User: The target is ribosomal protein L7Ae from Alicyclobacillus: MPDAAAVLSLLGMARRARAAIDGQDRILAAISSGQAKLVIVAFDSGLNGRKKMFDKTSYYHVPIVEFGDKAELGKAIGRKEAAAIAIVEDGFANKLRSRIGETLGGGAFDENSSV

The starting antibody Fv is: VH: EVQLVESGGGLVQPGGSLRLSCATSGFTFSDYEMSWVRQPPGKALEWLGFITSKAFGETTEYSASVKGRFSISRDNSQSILYLQMNTLRAEDSATYYCARSEEDNFGMDYWGQGTSVTVSS VL: DIVMTQSPSSLAVSAGEKVTMSCKSSQSLYFSSNKKNFLAWYQQKPGQSPKLLIYWASTRASGVPDRFTGSGSGTDFTLTINGVQAEDLAVYYCKQDYLLQTFGGGTKLELK

Co-folded model of the target and the binder:
């Protein structure tokens, strides 16, 4: 999908600018320290890791979204796979939240749009 | 001494294709992000796209003006950067530069001399 | 897309004078994670390739004379040449590096 590709492209740019981090321990630390501005979790992430991400972000009031699979997220940031990514820069976090919302909420070819 | 030398420019008909090369020397090419920038005669510089270093996955991004028509690639073994231009239009007529970017600040600290592309029937 | 607007489009000054030129972005270029503004300035002398002058809004690139000073933050940036010399005849471009890369339209500097 063009909109999904735009999200993955923006993730790659965030990584290039050192505004994106991966790795469970690093992400959890970024959430508790206030560095994390957005957490993105792959749809196929493991149950225990996913629960930790949702619990920690809820406690510290950090936005969290699900997007893509581990292979897609990994490739976007130059890794084999990534179960989650934390965005540590406000501008990128805001752009990613907006772009992900557009992709999930109503692409031009969304077959699940309400009728 | 860092050097970047563009080649492959010339006259091409609208709808045609052209491949530009940027031969580099004097630095470890695979360690650097590289960009293409163009300048129509008498006009401002226009960034076209970049390709990241080997460490960052050699990923590409493009300006909206050329996305889907142009593609950037690199041959790290030969230290050559490429620009493949397809579906050329009159407004693509310009001098084309390659440039090396610093990793942390993205400043383009070395530029080639440019190669001229004219799209005309 | 981030739009970069430079002003004035051209200016003429006498050698030794102070020159100030403006660059404005449609969005903030401030990176909250490292506290840098991703704005660069380039000089292009007649018939030559561009040369990097300033990065991170105010950091001079290697070999750039002290008379060139970059300042500003967020959306408003300034290049100042303190004591213009004949070799400074050029077009000056700002470029944002926050998201993709975008050059401004340029400011042409002429000597009277």
């Amino acid at each position: 999908m063009p909109d999904a590709a735009a999200v993955l492209s923006l993730l790659g740019m965030a990584r290039r600018a050192r505004a994106a981090i991966d790795g469970q321990d690093r992400i959890l630390a970024a959430i508790s320290s206030g560095q994390a501005k957005l957490v993105i979790v792959a749809f196929d992430s493991g149950l225990n890791g996913r629960k930790k991400m949702f619990d920690k972000t809820s406690y510290y009031h950090v936005p969290i979204v699900e997007f893509g699979d581990k292979a897609e997220l990994g490739k976007a940031i130059g890794r084999k796979e990534a179960a989650a990514i934390a965005i540590v820069e406000d501008g990128f976090a805001n752009k990613l939240r907006s772009r992900i919302g557009e992709t999930l909420g109503g692409g031009a070819f969304d077959e699940n749009s309400s009728v | 001494e860092v050097q970047l030398v563009e080649s492959g420019g010339g006259l091409v008909q609208p709808g045609g294709s052209l491949r530009l090369s940027c031969a580099t020397s004097g630095f470890t090419f695979s360690d650097y992000e590289m960009s293409w920038v163009r300048q129509p005669p008498g006009k401002a510089l226009e960034w076209l796209g970049f390709i990241t270093s080997k460490a960052f996955g050699e990923t590409t991004e493009y300006s909206a003006s050329v996305k889907g028509r142009f593609s950037i690639s690199r041959d790290n073994s030969q230290s050559i950067l490429y620009l493949q231009m397809n579906t050329l239009r009159a407004e693509d007529s310009a001098t084309y530069y390659c440039a090396r970017s610093e990793e942390d600040n993205f400043g383009m600290d070395y530029w080639g001399q440019g190669t001229s592309v004219t799209v005309s029937s | 897309d981030i739009v970069m607007t430079q002003s004035p489009s051209s200016l003429a000054v006498s050698a030794g004078e102070k020159v100030t030129m403006s660059c404005k972005s449609s969005q903030s270029l401030y990176f909250s994670s490292n506290k840098k503004n991703f704005l660069a300035w380039y000089q292009q002398k007649p018939g030559q390739s561009p040369k990097l002058l300033i990065y991170w809004a105010s950091t001079r690139a290697s070999g750039v004379p002290d008379r060139f000073t970059g300042s500003g933050s967020g959306t408003d940036f300034t290049l100042t040449i303190n004591g213009v010399q004949a070799e400074d005849l050029a077009v000056y471009y700002c470029k944002q590096d926050y998201l993709l890369q975008t050059f401004g339209g340029g400011t042409k500097l002429e000597l009277k």

How does it sit?

Reply: Every structure and binding outcome here is computed, not measured. With each chain numbered sequentially, the heavy loops surround the target's Arg16 and Arg18. The light loops cover its Met13 and the stretch from Val88 to Lys95.

User: Heavy Phe50 lies against the target's Arg16. Does F50W leave binding unchanged?

Reply: No, predicted binding goes up. Trp50 keeps that contact, and heavy Phe56 now also reaches the target's Arg18. The larger ring probably gives arginine a broader surface to rest on. This mutant becomes the parent, the best design so far.

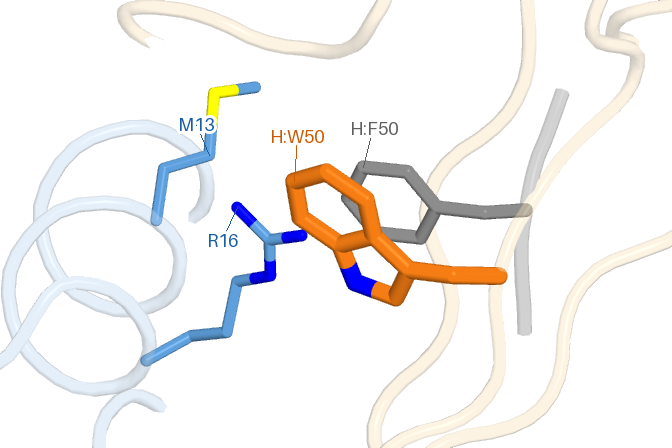
Heavy F50W beside target Met13 and Arg16, with the old side chain gray, the new one orange and target residues blue. In every panel, a dashed line is a polar contact in that particular model; some don't hold up in repeat predictions, and the text doesn't count them.

User: Light Gln101 grazes the target's Arg16. Does Q101K impair binding?

Reply: Yes, predicted binding is badly impaired, and no reliable pose emerges. A positive charge beside Arg16 may be repelled.

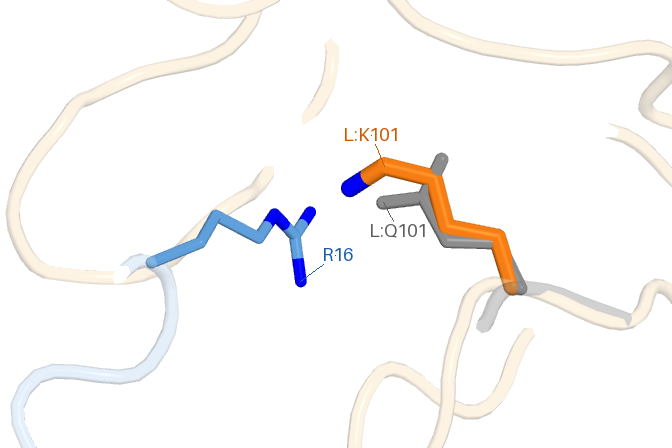
Light Q101K near target Arg16, overlaid on the parent's pose.

User: Heavy Trp50 contacts the target's Arg16, while light Tyr98 hydrogen-bonds to its Glu89 and touches Phe92. True or false: heavy W50F with light Y98F would cost some binding.

Reply: True, much of the predicted binding is lost, and the pose is uncertain. Removing tyrosine's hydroxyl could break the Glu89 bond, but the smaller ring at heavy 50 may matter too.

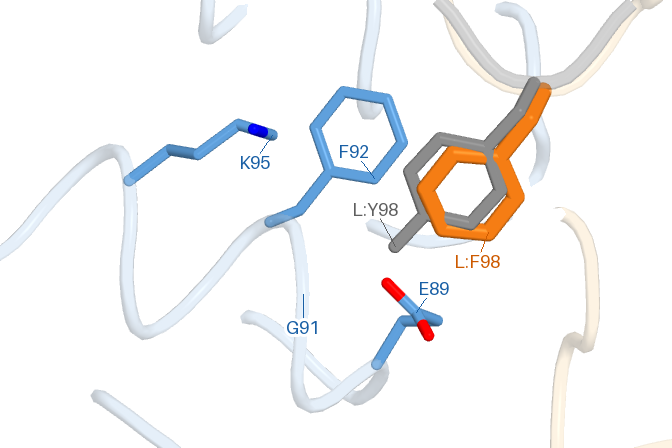
Light Y98F with target Glu89, Phe92 and Lys95, overlaid on the parent's pose.

User: Heavy Glu33 forms a salt bridge with the target's Arg16, and light Gln27 hydrogen-bonds to its Lys95. Is heavy E33R with light Q27A stronger or weaker?

Reply: Far weaker in the prediction, with no dependable pose. Arg33 would turn attraction into repulsion, and alanine's side chain cannot hydrogen-bond. Either could be responsible.

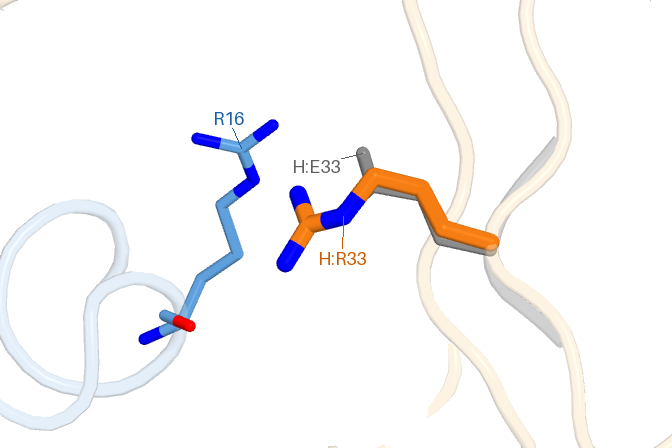
Heavy E33R by target Arg16, overlaid on the parent's pose.

User: What is expected of heavy W50I with light Q27D, replacing the residues that meet target Arg16 and Lys95?

Reply: Probably much diminished binding, and the model cannot settle on a pose. Aspartate complements lysine's charge but is shorter than glutamine, while isoleucine lacks a flat ring. Their effects cannot be separated.

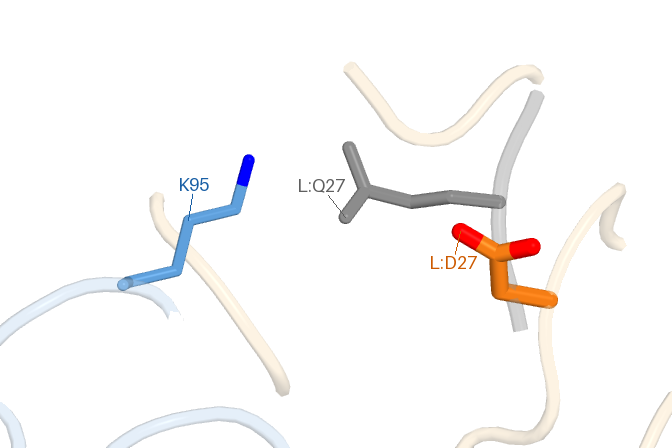
Light Q27D and target Lys95.

User: Heavy Glu103 has a salt bridge and a backbone hydrogen bond with the target's Arg18. Light Phe31 nestles among target Ala17, Ala19, Glu89 and Phe92. With only heavy E103W and light F31H, would binding remain the same?

Reply: No, it is predicted to decrease sharply, leaving no trustworthy pose. The mutant gives up a charge pair and puts a more polar ring in a largely nonpolar patch, and both may hurt.

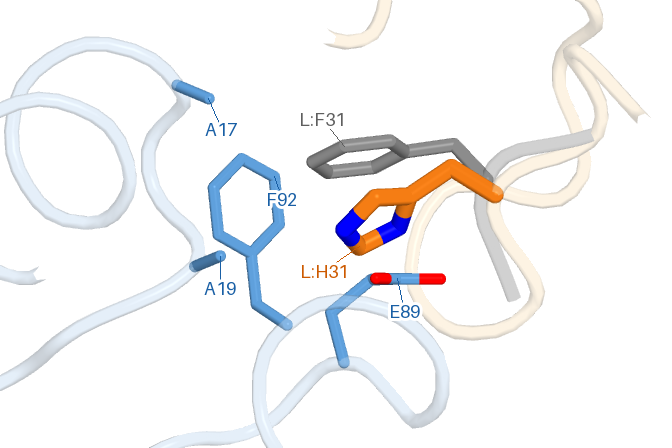
Light F31H among target Ala17, Ala19, Glu89 and Phe92, overlaid on the parent's pose.

User: Does light Y98N alone, replacing the ring against target Glu89 and Phe92, leave binding unchanged?

Reply: No, predicted binding goes far down. The antibody adopts a different pose, with Asn98 hydrogen-bonding to the target's Lys51. Asparagine probably lacks the reach and surface to hold the original site.

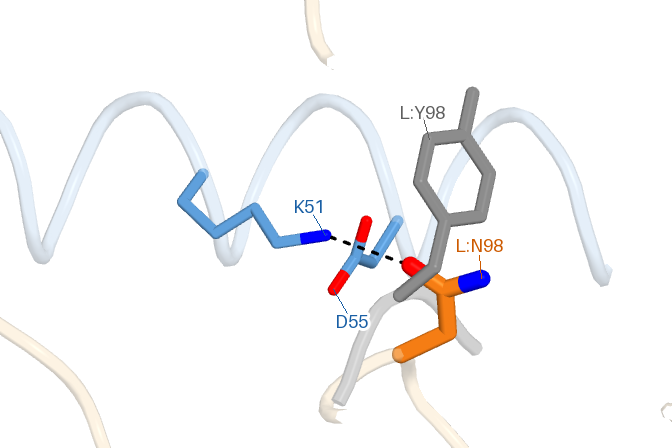
Light Y98N near target Lys51 and Asp55, with the parent overlaid on the new pose.

User: Next to light Phe31 and its nonpolar patch, light Ser32 hydrogen-bonds to the target's Glu89 and Asp90. Does light F31W with S32L impair binding?

Reply: Yes, severely in the prediction, and no convincing pose forms. Tryptophan may crowd the patch, or leucine may be a poor substitute for a small hydroxyl beside two acids.

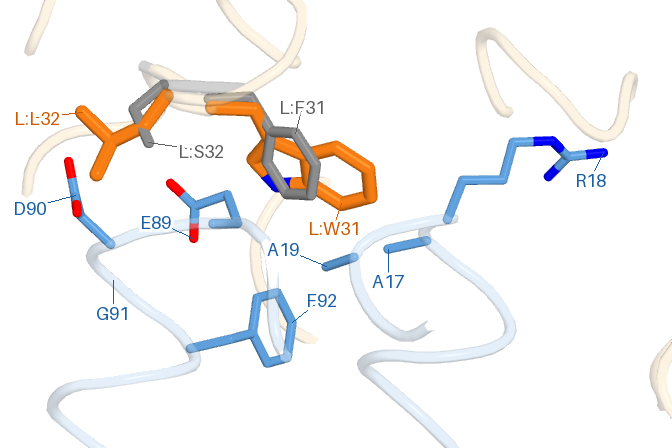
Light F31W and S32L by target Ala17, Ala19, Glu89, Asp90 and Phe92, overlaid on the parent's pose.

User: Heavy Phe56 rests against target Arg15, Arg16 and Arg18, while light Asn34 has no lasting contact. True or false: heavy F56L with light N34R would cost some binding.

Reply: False, the mutant gains predicted binding and becomes the parent. Leu56 only brushes target Arg15, Arg16, Ile77 and Gly78, and Arg34 lies near the similarly charged Arg18. These contacts don't explain the gain, and neither mutation can be credited alone.

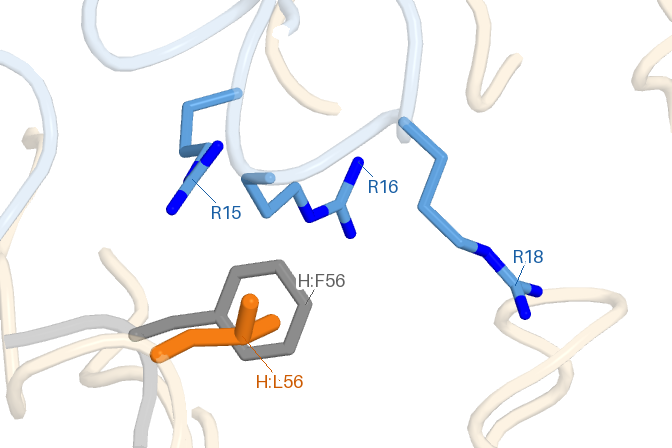
Heavy F56L beside target Arg15, Arg16 and Arg18.

User: Heavy Ala55 makes no consistent contact, and heavy Gly57 skims the target's Gly78. Is A55S with G57A stronger or weaker?

Reply: Stronger, as modelled, so both carry into the new parent. Ala57 settles against Gly78, Ser55 stays clear of the target, and heavy Glu33 adds close contact with Arg16. The new methyl at 57 may fill a small gap, though Ser55 could contribute indirectly.

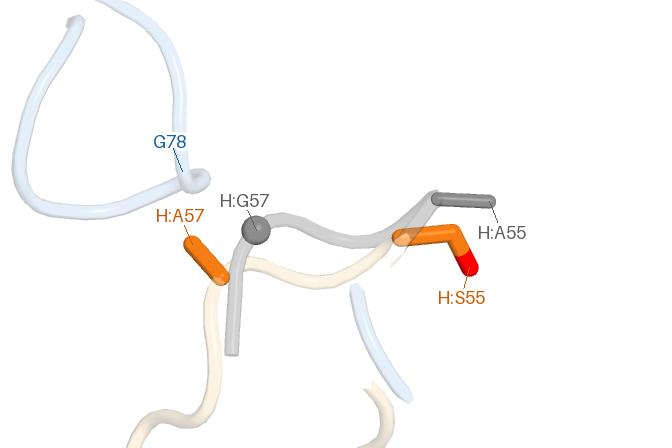
Heavy G57A and A55S near target Gly78.

User: Heavy Trp50 still meets the target's Arg16. What is expected of W50F alone in this parent?

Reply: Probably greatly diminished binding. Phe50 touches Arg16, but heavy Thr52 no longer does. Light Phe31 loses the target's Ala19, and a hydrogen bond to its Glu89 passes from light Ser32 to Ser33. The larger ring seems to steady both chains' grip.

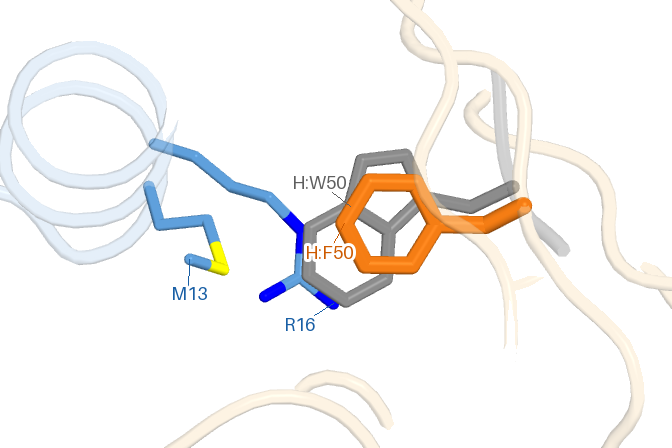
Heavy W50F beside target Met13 and Arg16.

User: Take that tryptophan and light Phe31, which touches target Ala17, Ala19, Glu89 and Phe92. With heavy W50F and light F31R, would binding remain the same?

Reply: No, it is predicted to decrease steeply. Phe50 touches target Met13 and Arg16. Arg31 keeps three of those neighbors but loses Ala19 and forms no salt bridge with Glu89. W50F alone is already very costly, so the arginine's own effect is unclear.

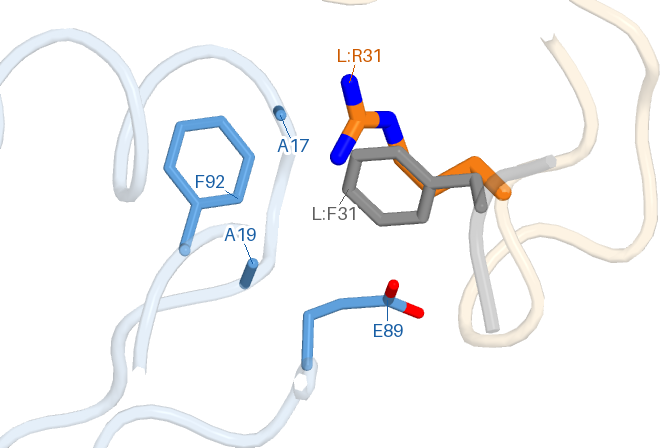
Light F31R among target Ala17, Ala19, Glu89 and Phe92.

User: Heavy Glu102 has no stable target contact. Does E102D leave binding unchanged?

Reply: Yes, predicted binding is about the same, and the parent stays. Asp102 also sits clear of the target and keeps the charge, so its shorter length probably matters little.

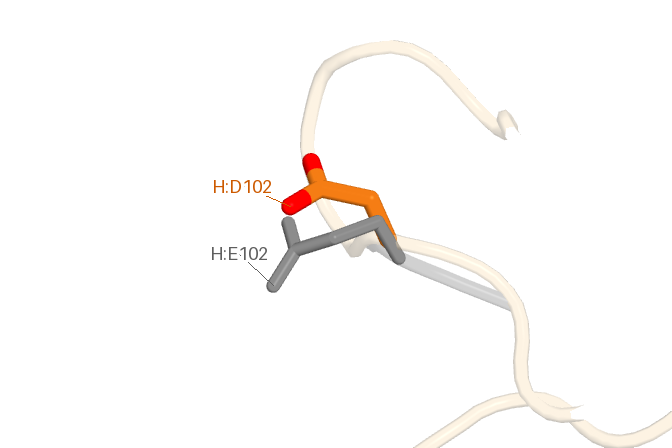
Heavy E102D, with no target residue close enough to show.

User: Light Arg34 sits near the target's Arg18. Does R34V impair binding?

Reply: Yes, predicted binding is heavily impaired, with no reliable pose despite the removal of a like charge. The contacts don't explain this. Both asparagine and arginine support a pose, so branched, nonpolar valine may disturb the loop.

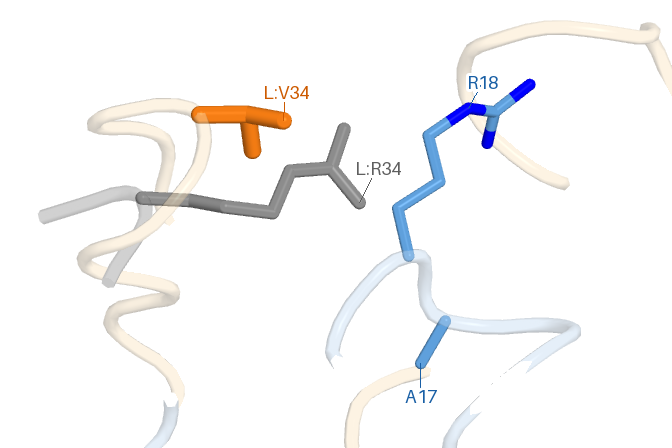
Light R34V near target Ala17 and Arg18, overlaid on the parent's pose.

User: Which design comes out best, and what does this target want?

Reply: The best carries heavy F50W, A55S, F56L and G57A with light N34R: VH: EVQLVESGGGLVQPGGSLRLSCATSGFTFSDYEMSWVRQPPGKALEWLGWITSKSLAETTEYSASVKGRFSISRDNSQSILYLQMNTLRAEDSATYYCARSEEDNFGMDYWGQGTSVTVSS VL: DIVMTQSPSSLAVSAGEKVTMSCKSSQSLYFSSRKKNFLAWYQQKPGQSPKLLIYWASTRASGVPDRFTGSGSGTDFTLTINGVQAEDLAVYYCKQDYLLQTFGGGTKLELK

Its predicted binding is far better than the starting design's, and its interface is modelled with confidence.

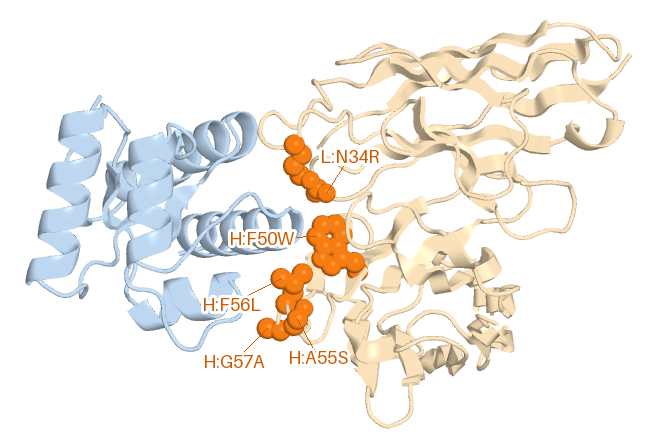
The final complex, with the target pale blue, the binder pale orange and side chains that differ from the start as orange spheres.

The predictions favor enclosing the target's Arg16 with tryptophan at heavy 50, an acid at heavy 33, and heavy Thr52 and Phe106. Heavy Glu103 and Asp104 pair with its Arg18, and heavy Ala57 fits against Gly78.

On the light chain, they favor Tyr98 against target Glu89 and Phe92, Phe31 in the nonpolar patch, small polar Ser32 beside Glu89 and Asp90, and Gln27 at Lys95. Light Leu99 and Leu100 cover the target's Met13. Support is clearest for heavy Trp50 and light Tyr98, since the other contacts change only in pairs or go untested.

The predictions argue against a smaller side chain at heavy 50, asparagine at light 98, valine at light 34, and added positive charge beside the target's Arg16.